# Designing a minibinder against a Streptomyces cupin

The binder covers a patch of strands and loops on a cupin type-2 domain-containing protein from Streptomyces. This surface offers exposed backbone, prolines, hydrophobic side chains and positively charged arginines.

Target sequence: MSPRTPRHSTALHGNGRGPALHVISASPENVTASPNATMTGLAAPSRGSSELSTWHVDMPAGATGPEHAVSREQVWQLTAGSLEVTCDGRTEKVSAGQTLVLPPDVLRRIHAPERFEAYVVMRADGVASVPGTEGTRVLPWAR

Starting binder, 73 residues: MEIVTMEFFEENFDTPEDFLEFLEKQVPASDKEFTELASKIRKALEEGASDEEIRELLEPIIEYFERYLLGLV

Predicted complex (target, then binder):
Amino acid sequence: MSPRTPRHSTALHGNGRGPALHVISASPENVTASPNATMTGLAAPSRGSSELSTWHVDMPAGATGPEHAVSREQVWQLTAGSLEVTCDGRTEKVSAGQTLVLPPDVLRRIHAPERFEAYVVMRADGVASVPGTEGTRVLPWAR
Amino acid sequence: MEIVTMEFFEENFDTPEDFLEFLEKQVPASDKEFTELASKIRKALEEGASDEEIRELLEPIIEYFERYLLGLV
Repeated sequence: MSPRTPRHSTALHGNGRGPALHVISASPENVTASPNATMTGLAAPSRGSSELSTWHVDMPAGATGPEHAVSREQVWQLTAGSLEVTCDGRTEKVSAGQTLVLPPDVLRRIHAPERFEAYVVMRADGVASVPGTEGTRVLPWAR
Repeated sequence: MEIVTMEFFEENFDTPEDFLEFLEKQVPASDKEFTELASKIRKALEEGASDEEIRELLEPIIEYFERYLLGLV
């Protein structure tokens, strides 16, 4: 076995061992349920990504989430139903098939006039903040 | 990860009523579980409950609120 030549062919990887890709399956360990939303963590650094985190959001009809800001841009791809997002004093309806881009550090609030589902992509180090509290909160499904 | 705790209440609010107003800015009035918990605390305050009794009633609403904040997506 020689450092100058590989012992056998494998998928390319930064440290020269094993496949570089990850296939991630949904797992109950990565589900976070709250009164207003259910998040299923998918890609995250703890599950093999390096730069991006992704998750699924399911909000029941009538639910309203907390007003908050997130330190990184998020891209929301709606796949079922519709939501209303309030940001900068404006409320927009986003329906299945549309893409919502939420800027960093701007307060937003999500309301589900009907049940909706979306996939979200964010840089893995994004954190949330809530008006009237100190500090930031991790998004556990995203780490 | 939890930042709304009994200690947060004790350090940042003069009264349980002010704390409830803070929480109510975040949780919609249509949330029956939350409003029932808040109503219970307000009734106890009206009835002159002790500080210790109020702290015991605050624990469940704080716990609910922290679960609600998990929706910080």

The binder's fourth helix lies against target Pro35 and Pro66, and its terminal Val73 reaches target Met39, Val57 and Trp76. Its N-terminal region meets the target loop running from Val130 to Arg137.

All structures and effects described here are predictions, with no binding measurements behind them. Each variant is built on and compared with the template, the best design so far.

## 1. Q26F

With phenylalanine in place of Gln26 in helix 2, computed binding stays about level. Glutamine rests on target Pro66 and hydrogen-bonds to the Glu67 backbone. The ring instead meets target Val130 and Thr133, while the backbone bond to Arg109 persists. New packing may offset the lost contacts. The template stays.

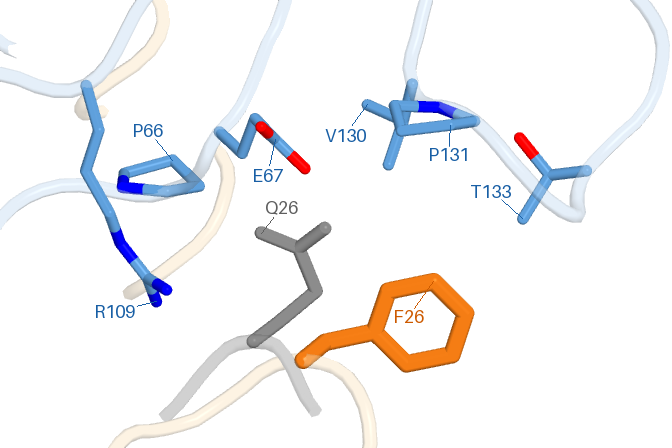
Q26F, with the old side chain gray, the new one orange, and target residues including Pro66, Glu67 and Val130 blue. The close-ups each come from a single predicted structure, whose polar contacts are dashed; the text follows the consensus of the predictions, so the two can differ.

## 2. R67N

Asparagine at position 67 in helix 4 leaves computed binding essentially unchanged. Arginine lies against target Pro35, whereas the shorter asparagine only grazes Ser34 and Pro35. That packing seems dispensable, though contacts also shift at both ends of the binder. The replacement is not kept.

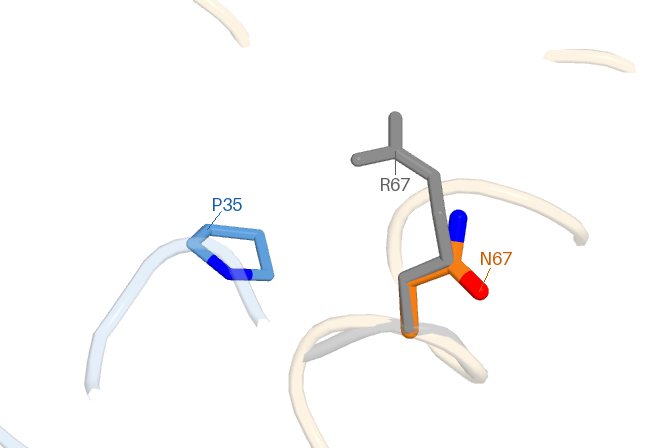
R67N beside target Pro35.

## 3. F22Y

Changing Phe22 in helix 2 to tyrosine makes little difference to predicted binding. Phenylalanine covers target Gly132, while tyrosine only brushes Gly132 and Thr133. New contacts from binder Met1 to the same loop may balance losses here and elsewhere. The template retains Phe22.

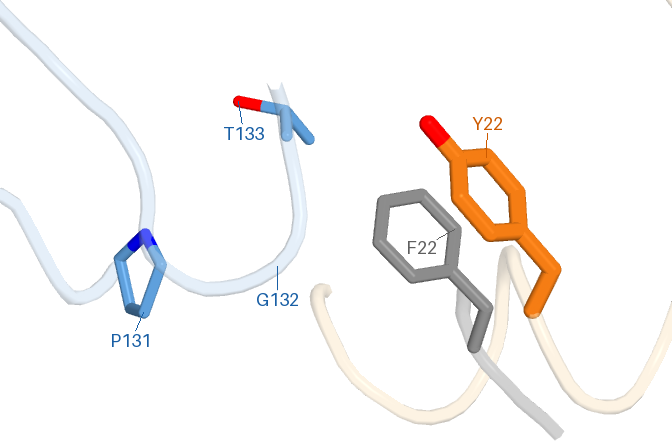
F22Y near target Pro131, Gly132 and Thr133.

## 4. F22T/L70N

With threonine at 22 and asparagine at 70, the variant is predicted to bind worse. Thr22 gives up target Gly132 and finds no stable partner. In helix 4, Asn70 keeps leucine's contact with target Thr32 and adds Ser34. Both replacements remove hydrophobic surface, but their effects cannot be separated.

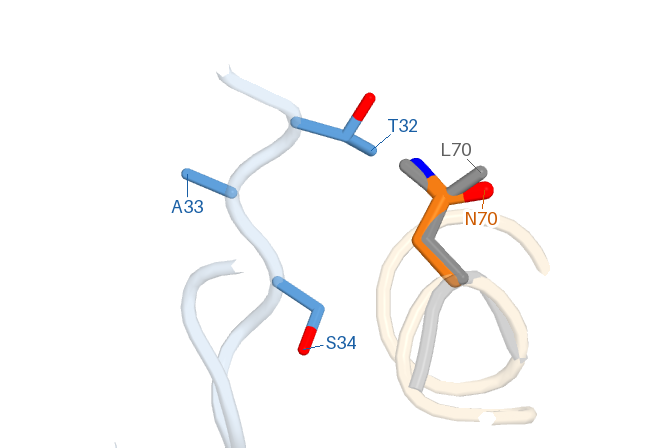
L70N beside target Thr32, Ala33 and Ser34.

## 5. L69D

Computed binding goes down sharply when aspartate replaces Leu69 in helix 4. Leucine sits against target Pro66 and Arg137, but the variant cannot be placed reliably, so its contacts are unknown. A plausible cause is the cost of stripping water from a carboxylate where a nonpolar side chain fits.

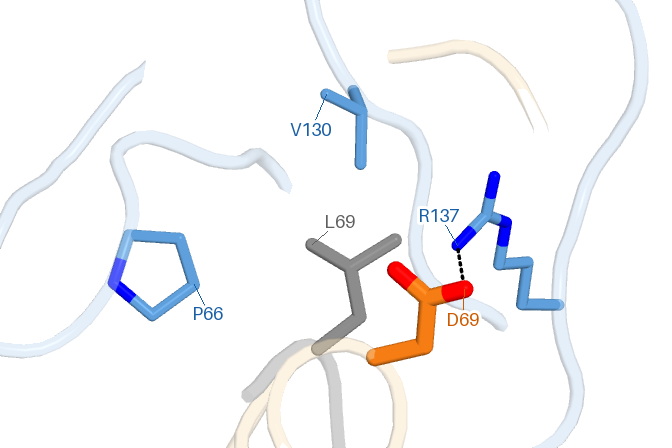
L69D with target Pro66, Val130 and Arg137.

## 6. F8G

Glycine in place of Phe8 in helix 1 sends computed binding down. The ring leans on target Thr133, whereas glycine scarcely reaches Glu134. Binder Phe9 takes over the Thr133 contact, but Ile3 loses target Arg137 and Gln26 loses its bond to target Glu67. Glycine may loosen the helix and alter how the binder sits.

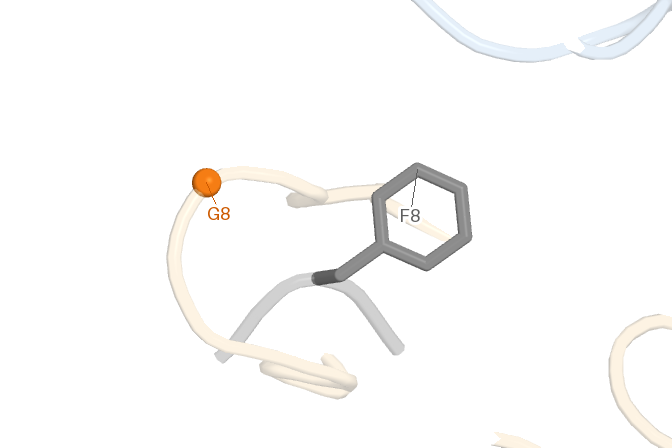
F8G, with the old binder superimposed on the new pose.

## 7. L70Y

The variant with tyrosine at position 70 is predicted to bind worse. Leucine contacts target Thr32, and tyrosine adds Arg137 and Pro140. These gains do not explain the decline: touching more of the target need not mean fitting it better.

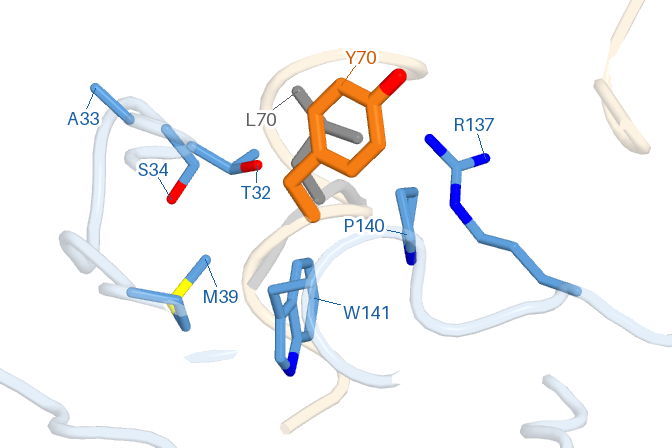
L70Y among target residues including Thr32, Arg137 and Pro140.

## 8. I3H/F65Y

Computed binding goes up with histidine at 3 in the N-terminal loop and tyrosine at 65 in helix 4. His3 keeps isoleucine's contact with target Arg137 but leaves Thr133. Binder Met1 now meets target Thr136 and Arg137, and binder Glu2 hydrogen-bonds to the target Glu134 backbone. Position 65 has no lasting target contact before or after.

A better-seated N-terminus may explain the gain, though neither replacement can be credited alone. This variant becomes the template.

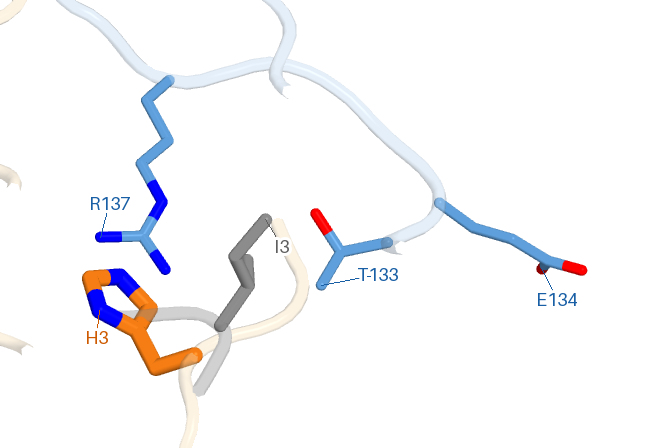
I3H near target Thr133, Glu134 and Arg137.

## 9. E66F

Replacing Glu66 in helix 4 with phenylalanine gives a variant predicted to bind far worse. Glutamate forms a salt bridge with target Arg137, while the ring merely lies against it. The newly gained contacts of binder Met1 and Glu2 also disappear, suggesting that the charge pair helps organize this side of the interface.

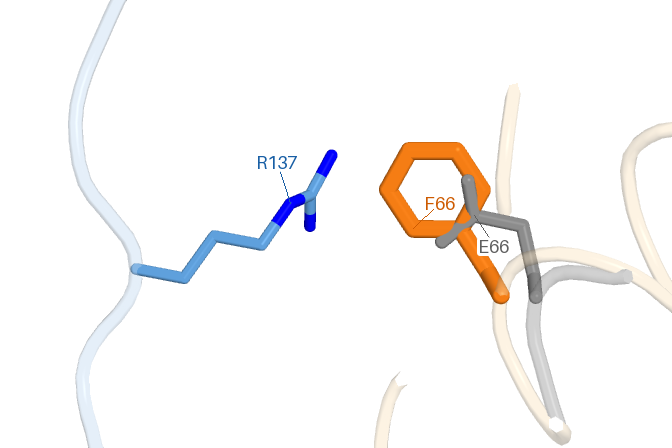
E66F beside target Arg137.

## 10. M1D

When aspartate replaces Met1, computed binding goes up. Methionine rests against target Thr136 and Arg137. Aspartate leaves the arginine but stays on Thr136 and hydrogen-bonds to its backbone. A short polar residue probably suits this exposed loop edge. Asp1 joins His3 and Tyr65 in the template.

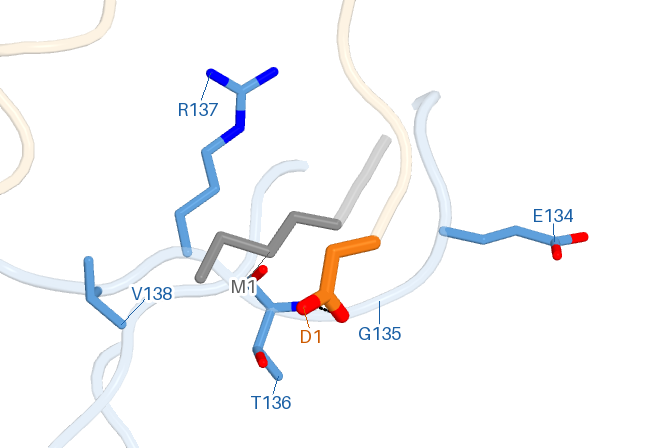
M1D along the target loop from Glu134 to Val138.

## 11. F8Y

Tyrosine at position 8 brings computed binding down. Phenylalanine's packing against target Thr133 dwindles to a glancing contact, and binder Asp1 and Glu2 lose hydrogen bonds to target Thr136 and Glu134. Together with the glycine result, this suggests a close fit that tolerates neither removing the ring nor adding a hydroxyl.

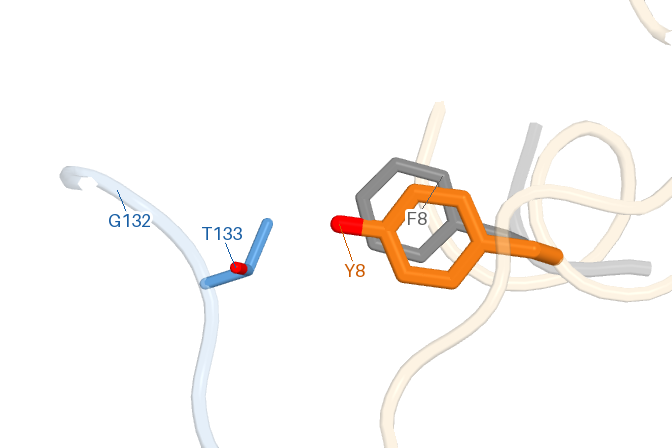
F8Y near target Gly132 and Thr133.

## 12. F22L

With leucine at position 22, the binder is predicted to bind worse. Leucine hardly reaches target Gly132, which phenylalanine covers. Tyrosine weakens that contact too, without penalty on the earlier template, so the aromatic ring itself may matter, perhaps by supporting the binder's fold.

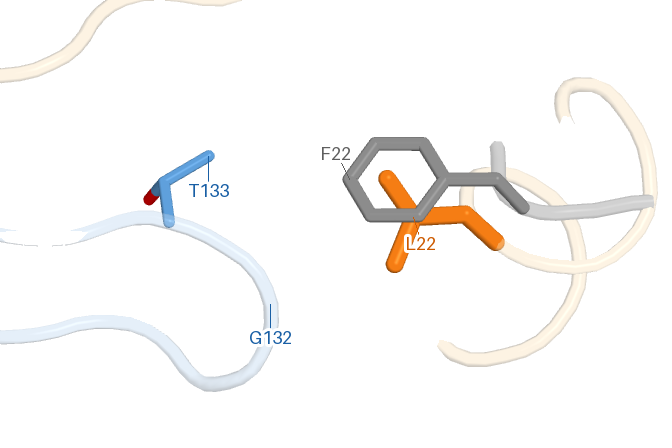
F22L next to target Gly132 and Thr133.

## 13. Y68L

Computed binding goes down on replacing Tyr68 in helix 4 with leucine. Tyrosine nestles against target Asn36, Gly65 and Pro66, and hydrogen-bonds to Arg109 and the backbone of Thr64 and Gly65. Its own backbone bonds to Asn36. Leucine offers only packing against target Pro35, so losing this polar network is the likely cost.

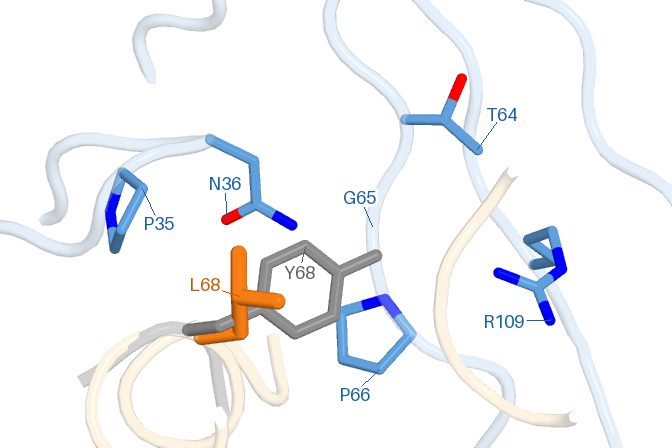
Y68L among target residues including Pro35, Gly65 and Arg109.

## 14. Q26L

The variant carrying leucine at 26 is predicted to bind much worse. Leucine preserves packing against target Pro66 and Glu67 and the backbone bond to Arg109, and adds Val130. The hydrogen bond to Glu67 goes, but phenylalanine loses that harmlessly on the starting template. Binder Tyr68 also loses its bond to target Arg109, which may contribute, though the size of the drop remains unexplained.

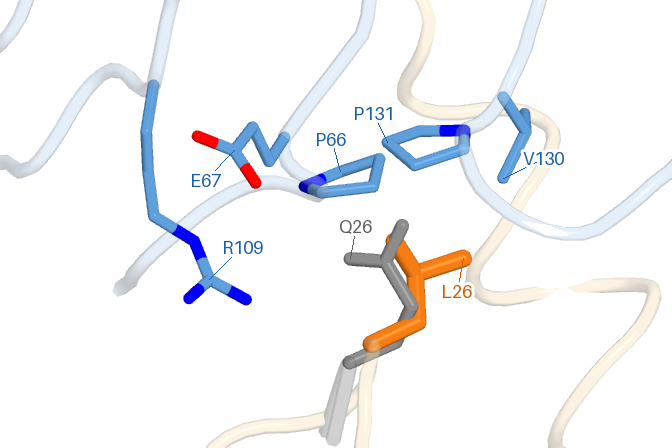
Q26L with target residues including Pro66, Glu67 and Arg109.

## 15. L72M

Methionine in place of Leu72, in the C-terminal loop, sends computed binding up. It keeps leucine's contacts with target His68, Ala128 and Arg137 but leaves Pro66 and Val130. Binder Leu69 now reaches target Val130. The flexible, unbranched side chain may let its neighbours settle more comfortably. Met72 enters the template.

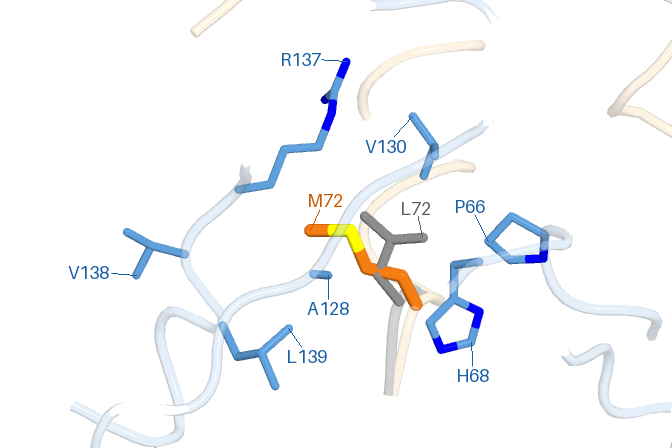
L72M among target residues including His68, Ala128 and Arg137.

## 16. Q26H

Computed binding holds roughly steady with histidine at 26. Glutamine's contacts with target Pro66 and Glu67 give way to packing against Pro131, while the backbone bond to Arg109 remains. As with phenylalanine, a flat ring seems to find an equally useful resting place. The template keeps Gln26.

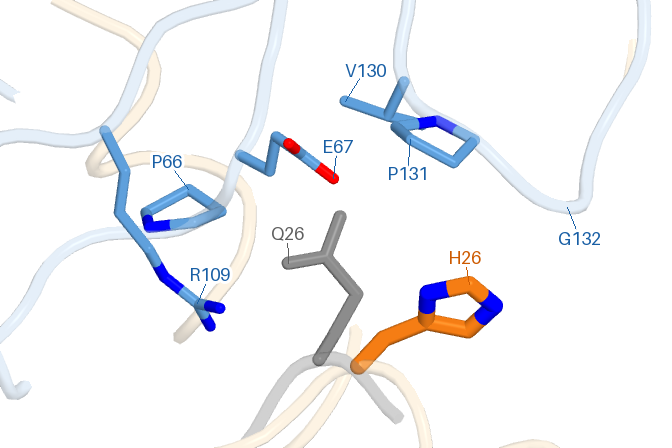
Q26H near target residues including Pro66, Arg109 and Pro131.

## 17. G71S

Replacing Gly71 in helix 4 with serine makes computed binding go down. Glycine lightly contacts target Ser34, Asn36, Pro66 and His68. Serine leaves His68 and also skims Ala37, Met39 and Gly65, while binder Tyr68 loses its backbone bond to target Asn36. Even a small side chain may crowd this spot.

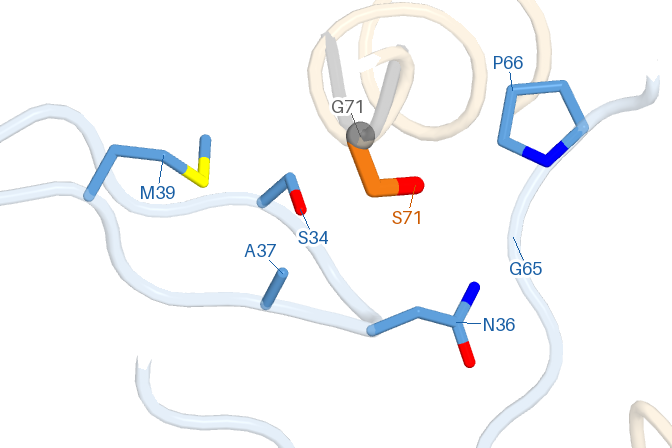
G71S among target residues including Asn36, Met39 and Pro66.

## What this target wants from a binder

The best design carries M1D/I3H/F65Y/L72M and is predicted to bind far better than the start.

Final sequence: DEHVTMEFFEENFDTPEDFLEFLEKQVPASDKEFTELASKIRKALEEGASDEEIRELLEPIIEYYERYLLGMV

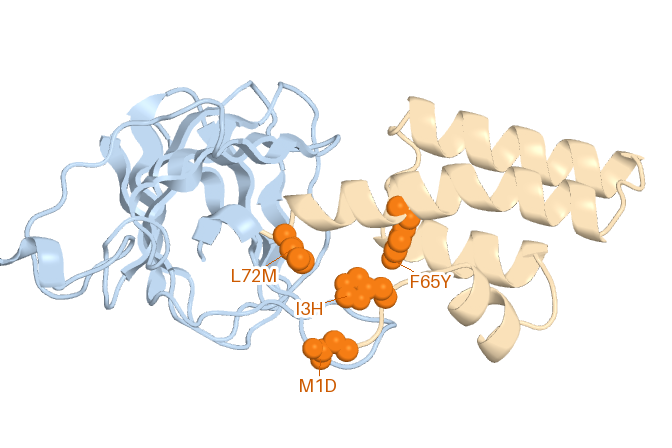
The final complex, with the target pale blue, the binder pale orange and the side chains changed from the start as orange spheres.

The predictions favor an interface anchored by helix 4: Glu66 pairing with target Arg137, Tyr68 supplying both ring and hydroxyl, leucines at 69 and 70, and glycine at 71. Beyond the helix, flexible Met72 is preferred to leucine. Val73 sits among hydrophobic target residues, although alternatives there are untested.

Along the target loop from Gly132 to Arg137, the predictions favor a polar N-terminus that hydrogen-bonds to exposed backbone, supported by binder Phe8 and an aromatic residue at 22. Position 67 accepts asparagine, and position 26 accepts glutamine, phenylalanine or histidine.

The replacements most worth avoiding, given their large predicted losses, are aspartate at 69, phenylalanine in place of the salt-bridging Glu66, and leucine at 26.